Student: What is the target, and where on it does the binder sit?

Tutor: It is an Imm33 domain-containing immunity protein from a Eubacteriaceae bacterium, possibly just one domain of it. The site combines a mostly helical patch of acidic and hydrophobic residues with neighboring loops.

Student: Here is the target sequence: MNSTPHPEFGKCLTTKNVQEKKGRIKWCVREEGTRNVDNGWRFFSEFDTEEYLAESSNWSVVDFDSIVEIDPMLLSLMWMPYGTEITIEYGDEEVSYIDDHTGAPLIDPLGGKPMLIKRIHD

And this is the starting design, a 93-residue minibinder: PPLFTLKFEIELDEDGESLNLTIELKNNENPEEEYVFFMSVPADNREETEKIFDEGGAKIKEKVEKGEVKSLSELLKLIKQLMLDVPDFVLSN

Co-folded model of the target and the binder:
């Protein structure tokens, strides 16, 4: 029997651009969390400039589920360690999740194998 | 007809040290929406992991087949709960 009934993955930070679906989610970083409600994930839109991010009013605290509704593949990020940095590359037939530390596709931290993240075209 | 098609797979890694858990999700109303969720966990708790994943997956499939899952958002929450129930979910907490 597992020891944690119905755990929540809590909340994370994003930007109003992401929340309002202005641009696609482009960058994901996981910072070491401060509390059990903050899972440490931060999500940014391809339209988020350094100037935009400098304004605190452009940030939002959201449930992790809200991010998953925007990009369901990000559900797999629950298994990635603190310090993970990802760039999402949108291709014609697939979406790639690139580990910014290596420049290569994101690798599952326990198995050492590339995460299979794909979108099947029509 | 169900709104979604689901496939749950467990595979022991080639070296026998890890279990590869895969969830494939297809939105039957929108063929462009197909997702694959992949997790790799240590094989140390293989029997417990297989039981949780197989039983949880079967329950989710049953709800979908009965039309009890009305939206992608609801389905993703069920999948999230299954992923959180896997014994080696230590990286997020």
């Amino acid at each position: 029997m597992n020891s944690t009934p119905h755990p929540e993955f809590g909340k994370c930070l994003t930007t109003k651009n992401v929340q309002e679906k202005k641009g696609r989610i482009k960058w994901c970083v996981r910072e070491e969390g401060t509390r059990n409600v903050d899972n440490g994930w931060r999500f940014f839109s391809e339209f988020d400039t350094e100037e935009y991010l400098a304004e605190s009013s452009n940030w939002s605290v959201v449930d992790f589920d809200s991010i998953v509704e925007i990009d369901p593949m990000l559900l797999s990020l629950m298994w990635m360690p603190y310090g993970t940095e990802i760039t999402i590359e949108y291709g014609d037939e697939e979406v790639s999740y690139i580990d910014d530390h290596t420049g290569a596709p994101l690798i599952d931290p326990l198995g050492g194998k590339p995460m299979l993240i794909k979108r099947i075209h029509d | 007809p169900p709104l979604f098609t689901l496939k749950f797979e467990i595979e022991l890694d080639e070296d026998g040290e890890s279990l590869n858990l895969t969830i494939e999700l297809k939105n039957n109303e929108n063929p462009e929406e197909e997702y694959v969720f992949f997790m790799s966990v240590p094989a140390d708790n293989r029997e417990e992991t297989e039981k949780i994943f197989d039983e949880g997956g079967a329950k989710i499939k049953e709800k979908v087949e009965k039309g009890e899952v009305k939206s992608l958002s609801e389905l993703l929450k069920l999948i999230k709960q299954l992923m959180l129930d896997v014994p080696d979910f230590v990286l997020s907490n």

Tutor: Keep in mind that all structures and binding outcomes here come from computation, not measurement. Each variant is compared with the best design so far, the reference, which is initially the starting design.

Student: What does S73N do in the binder's second helix?

Tutor: The prediction is essentially unchanged. The binder's S73 hydrogen-bonds to the target's E69, while asparagine only rests against it, so that bond seems to contribute little. The reference stays.

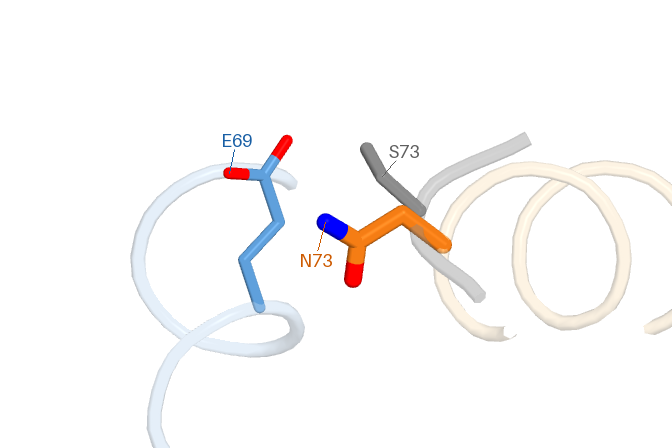
S73N beside the target's E69, with the old side chain in gray, the new one in orange and target residues in blue. Only one of the repeated predictions is pictured each time, with dashes for its possible hydrogen bonds; the text follows the consensus of the predictions, so the two can differ.

Student: And F37I+S73K?

Tutor: It ranks level with the reference and is not kept. On the binder's third strand, F37 touches the target's P72 and L75, whereas the smaller isoleucine reaches only L75. K73 trades the hydrogen bond for a salt bridge with the target's E69. Either both changes matter little or they cancel.

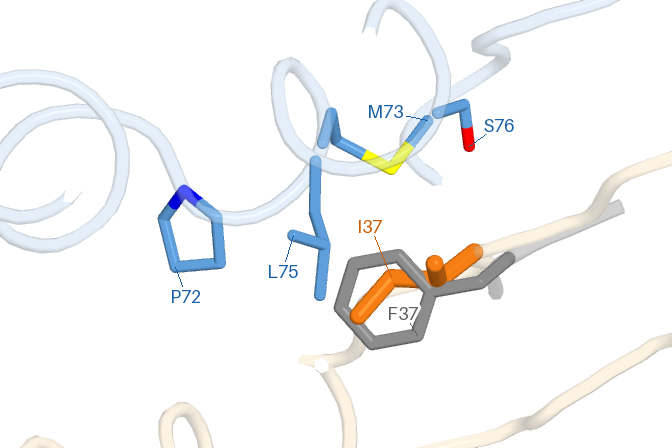
F37I with the target's P72, M73, L75 and S76.

Student: What about F37R+L76I?

Tutor: This pair is strongly disfavored by the calculation, which finds no reliable placement for the binder. In the reference, F37 meets the target's P72 and L75, and helical L76 meets its V68 and P72. Arginine may bring an unwelcome charge to this hydrophobic patch, and isoleucine may fit the helix less well, but their effects cannot be separated.

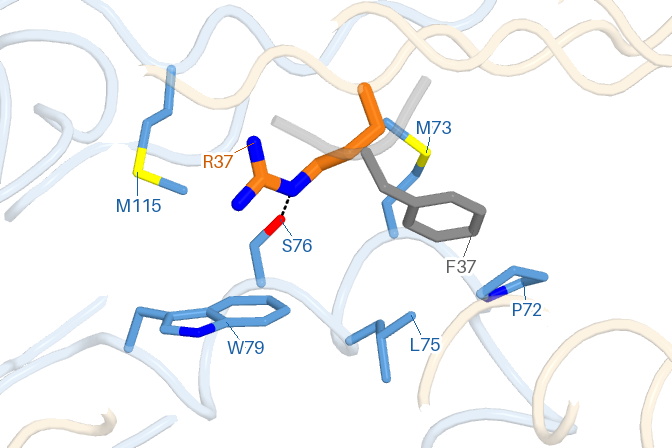
F37R with the target's P72, M73, L75, S76, W79 and M115.

Student: How does M39F+K80R fare?

Tutor: It comes out behind in the prediction. At strand position 39, phenylalanine touches the target's W79 as methionine does. At helix position 80, arginine keeps lysine's salt bridge to the target's D65 and its contacts with L75 and M78, but loses F9. The bulkier side chains may fit less comfortably, though neither can be singled out.

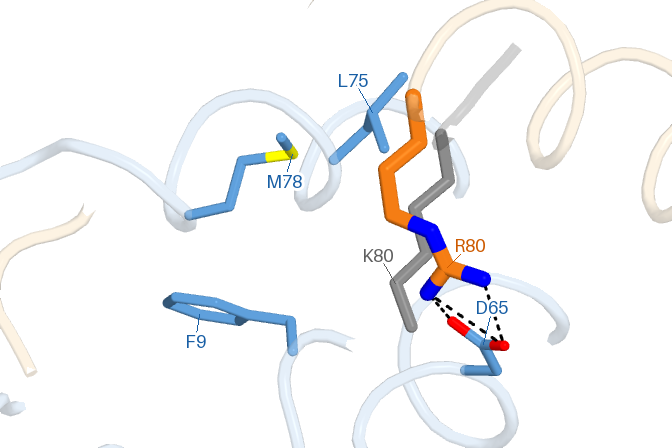
K80R with the target's F9, D65, L75 and M78.

Student: What happens with F37L+K80P?

Tutor: It ranks far lower, and its position on the target becomes uncertain. Leucine keeps position 37 hydrophobic, but proline cannot replace K80's salt bridge to the target's D65 and tends to disrupt helices. That makes proline the likelier cause, although it is not tested alone.

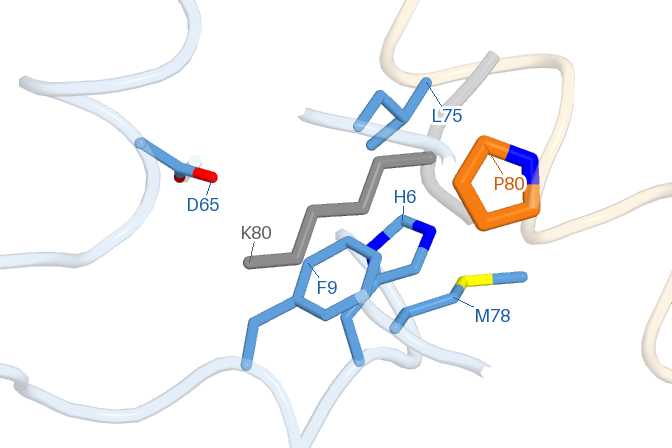
K80P with the target's H6, F9, D65, L75 and M78.

Student: And F89S, late in the second helix?

Tutor: That change is expected to hurt. The binder's F89 lies against the target's F9, M78 and W79, while serine merely grazes L110. The binder's V90 picks up W79, but apparently cannot make up for the missing ring. The starting design remains the reference.

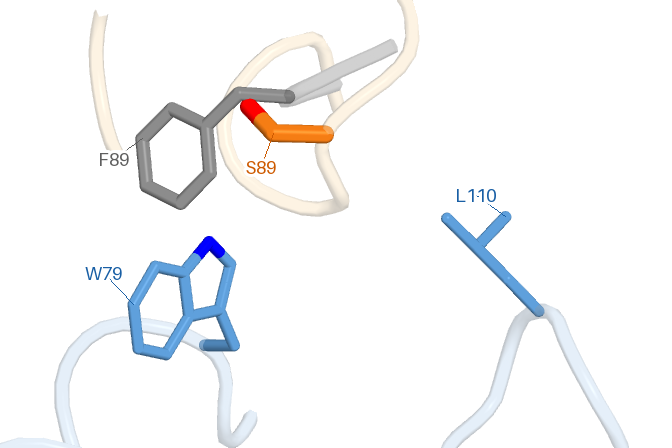
F89S with the target's W79 and L110, the old binder overlaid on the new pose.

Student: What about nearby P87V?

Tutor: This variant is predicted to bind more tightly and becomes the reference. Proline has no consistent target contact, whereas valine nestles against the target's W79 and L110. The binder also shifts: its D15 gains a salt bridge to the target's K113, and its S18 a hydrogen bond to the backbone of G111, while some helix contacts with D65, E69 and L75 go. The benefit could come from the hydrophobic contact, from freeing the helix of a proline, or from the new position.

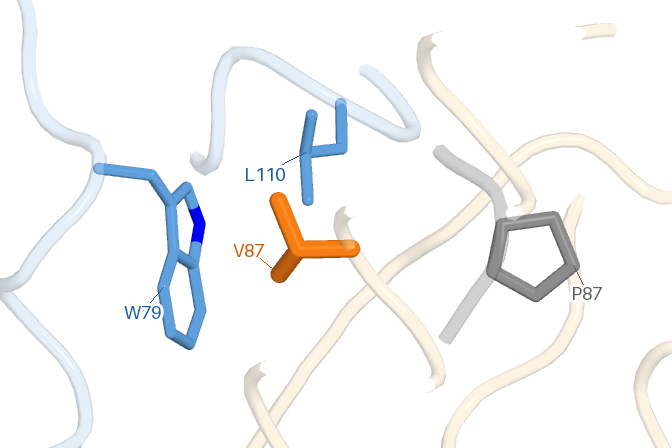
P87V with the target's W79 and L110, the old binder overlaid on the new pose.

Student: With V87 in place, what does F38S do?

Tutor: It ranks lower. On the third strand, F38 covers the target's M115 and L116, and its backbone hydrogen-bonds to S76. Serine only brushes the target's S76, W79 and L116. Even the backbone bond is lost, suggesting that a large hydrophobic side chain helps seat the strand.

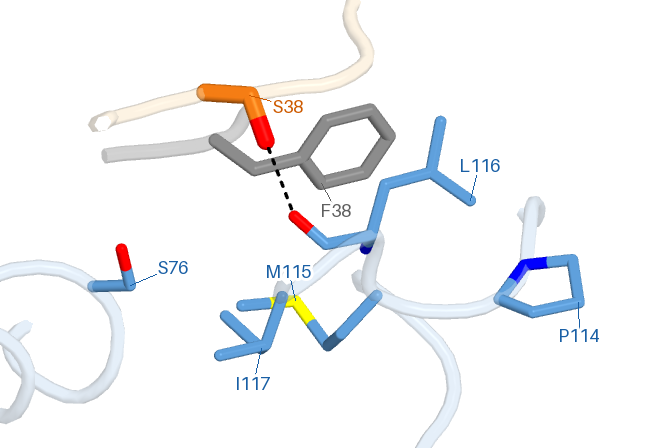
F38S with the target's S76, P114, M115, L116 and I117.

Student: How about V36Q+F37I on the same strand?

Tutor: The pair is favored by the calculation, and both changes join P87V in the reference. Position 36 moves its contact from the target's K118 to I117. Isoleucine at 37 keeps the target's P72 and L75 but gives up M73. The binder's helix also gains contacts, S73 and L76 with the target's E69, and M83 with its M78, though L84 lets go of M78. Strand and helix may sit better together, but neither change earns the credit alone.

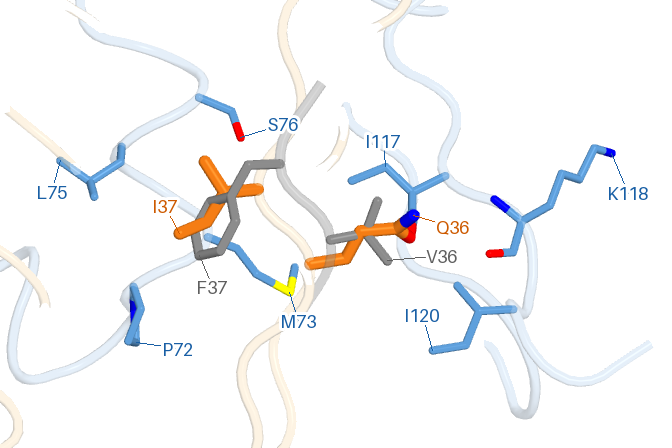
V36Q+F37I with the target's P72, M73, L75, S76, I117, K118 and I120.

Student: What does F89Y do to this reference?

Tutor: The calculation sees no real difference, so F89 stays. In the current pose, neither phenylalanine nor tyrosine holds a lasting contact with the target, which may be why the added hydroxyl goes unnoticed. The earlier serine result belongs to a different pose.

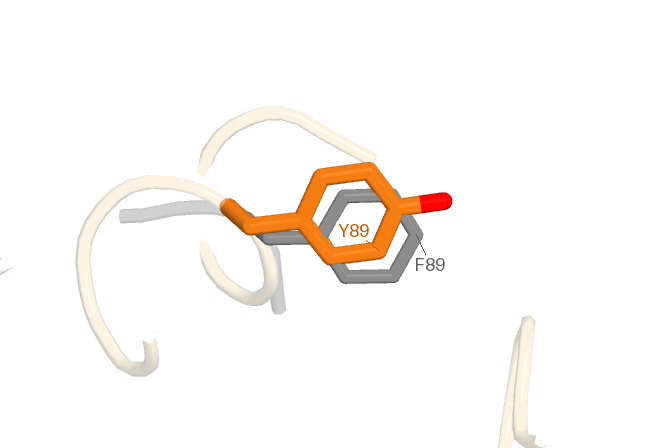
F89Y, with no target residue near enough to be drawn.

Student: And S73K by itself?

Tutor: It comes out even and is not adopted. Serine hydrogen-bonds to the target's E69, while lysine hardly reaches it here. Opposite charges near each other do not guarantee a salt bridge.

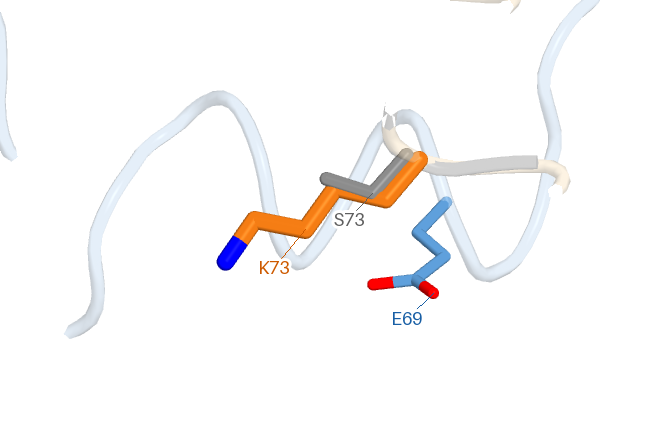
S73K beside the target's E69.

Student: What about F38L?

Tutor: Predicted binding is about the same, and the reference stands. F38 now touches the target's M115 and I117. Leucine gives up M115 but keeps I117 and the backbone bond to S76; elsewhere, the binder's S73 loses the target's E69. Read alongside F38S, this suggests that position 38 needs hydrophobic bulk, though not necessarily a ring.

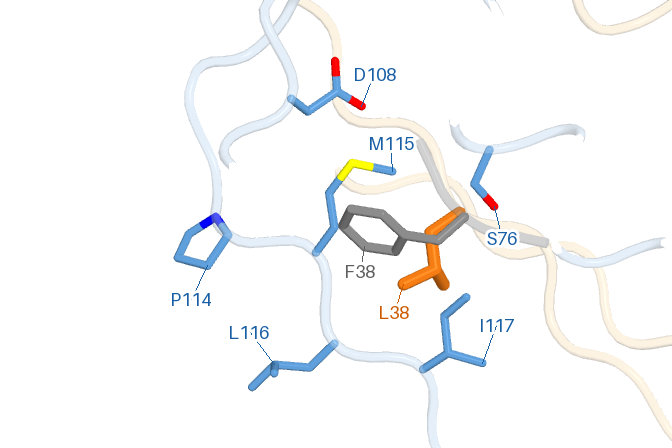
F38L with the target's S76, D108, P114, M115, L116 and I117.

Student: How does K59E+S73K compare?

Tutor: It ranks alongside the reference, which is unchanged. Position 59, in the binder's first helix, makes no sustained target contact with either charge. K73 again only skims the target's E69.

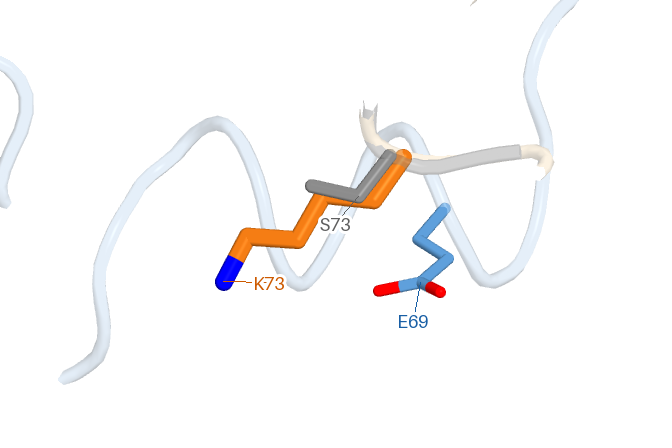
S73K, from the K59E+S73K variant, beside the target's E69.

Student: And S73G?

Tutor: It is expected neither to help nor to hurt, so serine stays. Glycine has no side chain to bond with the target's E69 and scarcely touches it, further evidence that this hydrogen bond is dispensable.

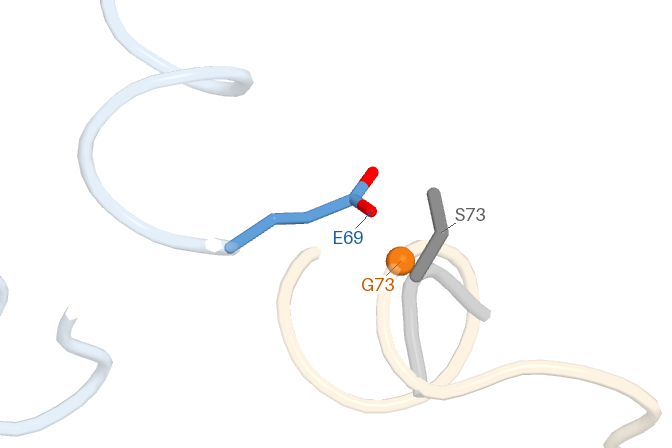
S73G beside the target's E69.

Student: What happens with K77R+K80H in that helix?

Tutor: It falls far behind in the prediction, with no dependable binding pose. In the reference, K77 only glances off the target's D65, whereas K80 forms a salt bridge with it and lies along L75 and M78. Histidine is shorter and mostly uncharged, so it probably cannot do both jobs, though K77R may contribute to the loss.

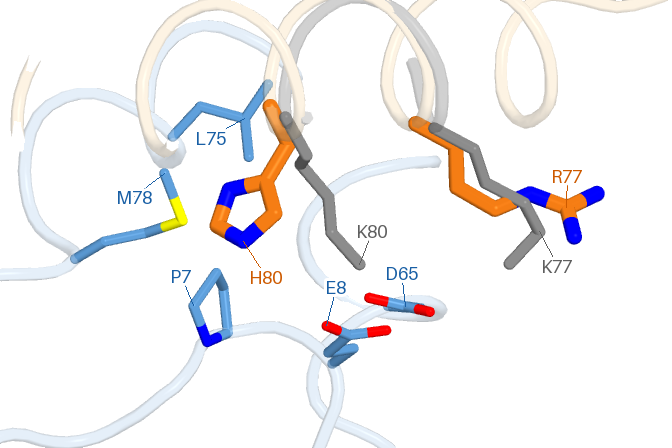
K77R+K80H with the target's P7, E8, D65, L75 and M78, the variant overlaid on the earlier design's pose.

Student: What about D15S, in a binder loop?

Tutor: The ranking hardly moves, and D15 is retained. Aspartate forms a salt bridge with the target's K113, which serine barely reaches. The binder's D13 also pairs with K113 in the reference, perhaps making D15 redundant.

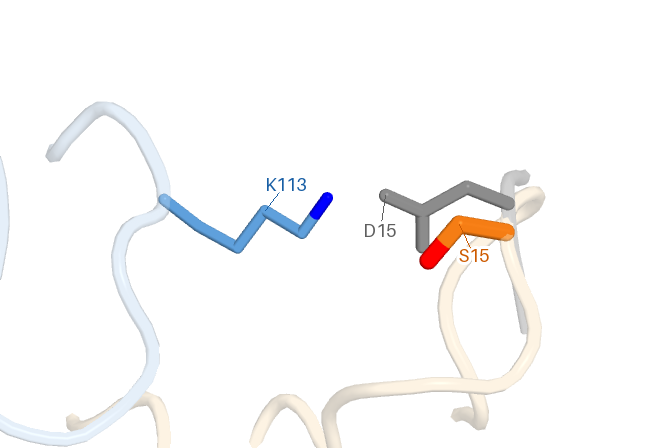
D15S beside the target's K113.

Student: And E34D+S40K on the third strand?

Tutor: This variant is predicted to bind much more weakly. E34 only grazes the target's I120 and H121, and aspartate actually makes firmer contact with I120. S40, however, fits against the target's D108, G111 and K113, with backbone hydrogen bonds to D108 and G111. With lysine these fade to faint contacts, and the binder's D13 and S18 lose contacts with that loop too. A long, positive side chain probably crowds the loop beside K113, although the pairing leaves this unproven.

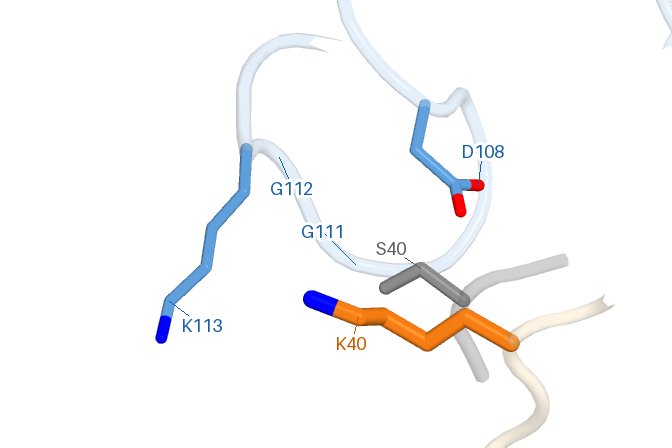
S40K with the target's D108, G111, G112 and K113.

Student: Which design is best overall?

Tutor: The one carrying V36Q+F37I+P87V. It ranks far higher than the starting design, and its interface is predicted with confidence.

Its sequence is: PPLFTLKFEIELDEDGESLNLTIELKNNENPEEEYQIFMSVPADNREETEKIFDEGGAKIKEKVEKGEVKSLSELLKLIKQLMLDVVDFVLSN

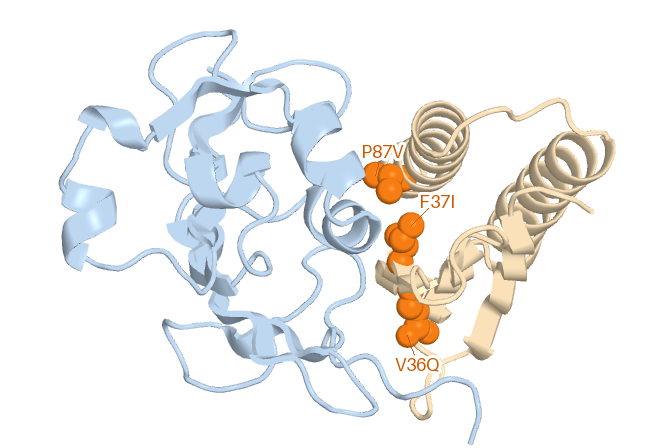
The final complex, with the target in pale blue, the binder in pale orange and side chains that differ from the start as orange spheres.

Student: So what does this target want from a binder?

Tutor: The predictions favor hydrophobic coverage from a strand and a helix together. The binder's Y35, I37, L76, I79 and M83 cover the target's patch around P72, L75 and M78, while M39, V41, P42 and V87 cover W79 and L110. Valine is preferred to proline at binder position 87, and Q36 with I37 is favored as a pair. Position 38 does well with phenylalanine or leucine facing the target's I117.

Among polar residues, the calculations appear to favor lysine at binder position 80, pairing with the target's D65, and a small serine at 40, where the backbone bonds to the target's loop. Both inferences rest on double changes. Position 73 accepts varied side chains, and the salt bridge from 15 looks optional.

The predictions argue against serine at 38, and at 89 while that position touches the target. More tentatively, they discourage arginine at 37, lysine at 40 and replacing the lysine at 80.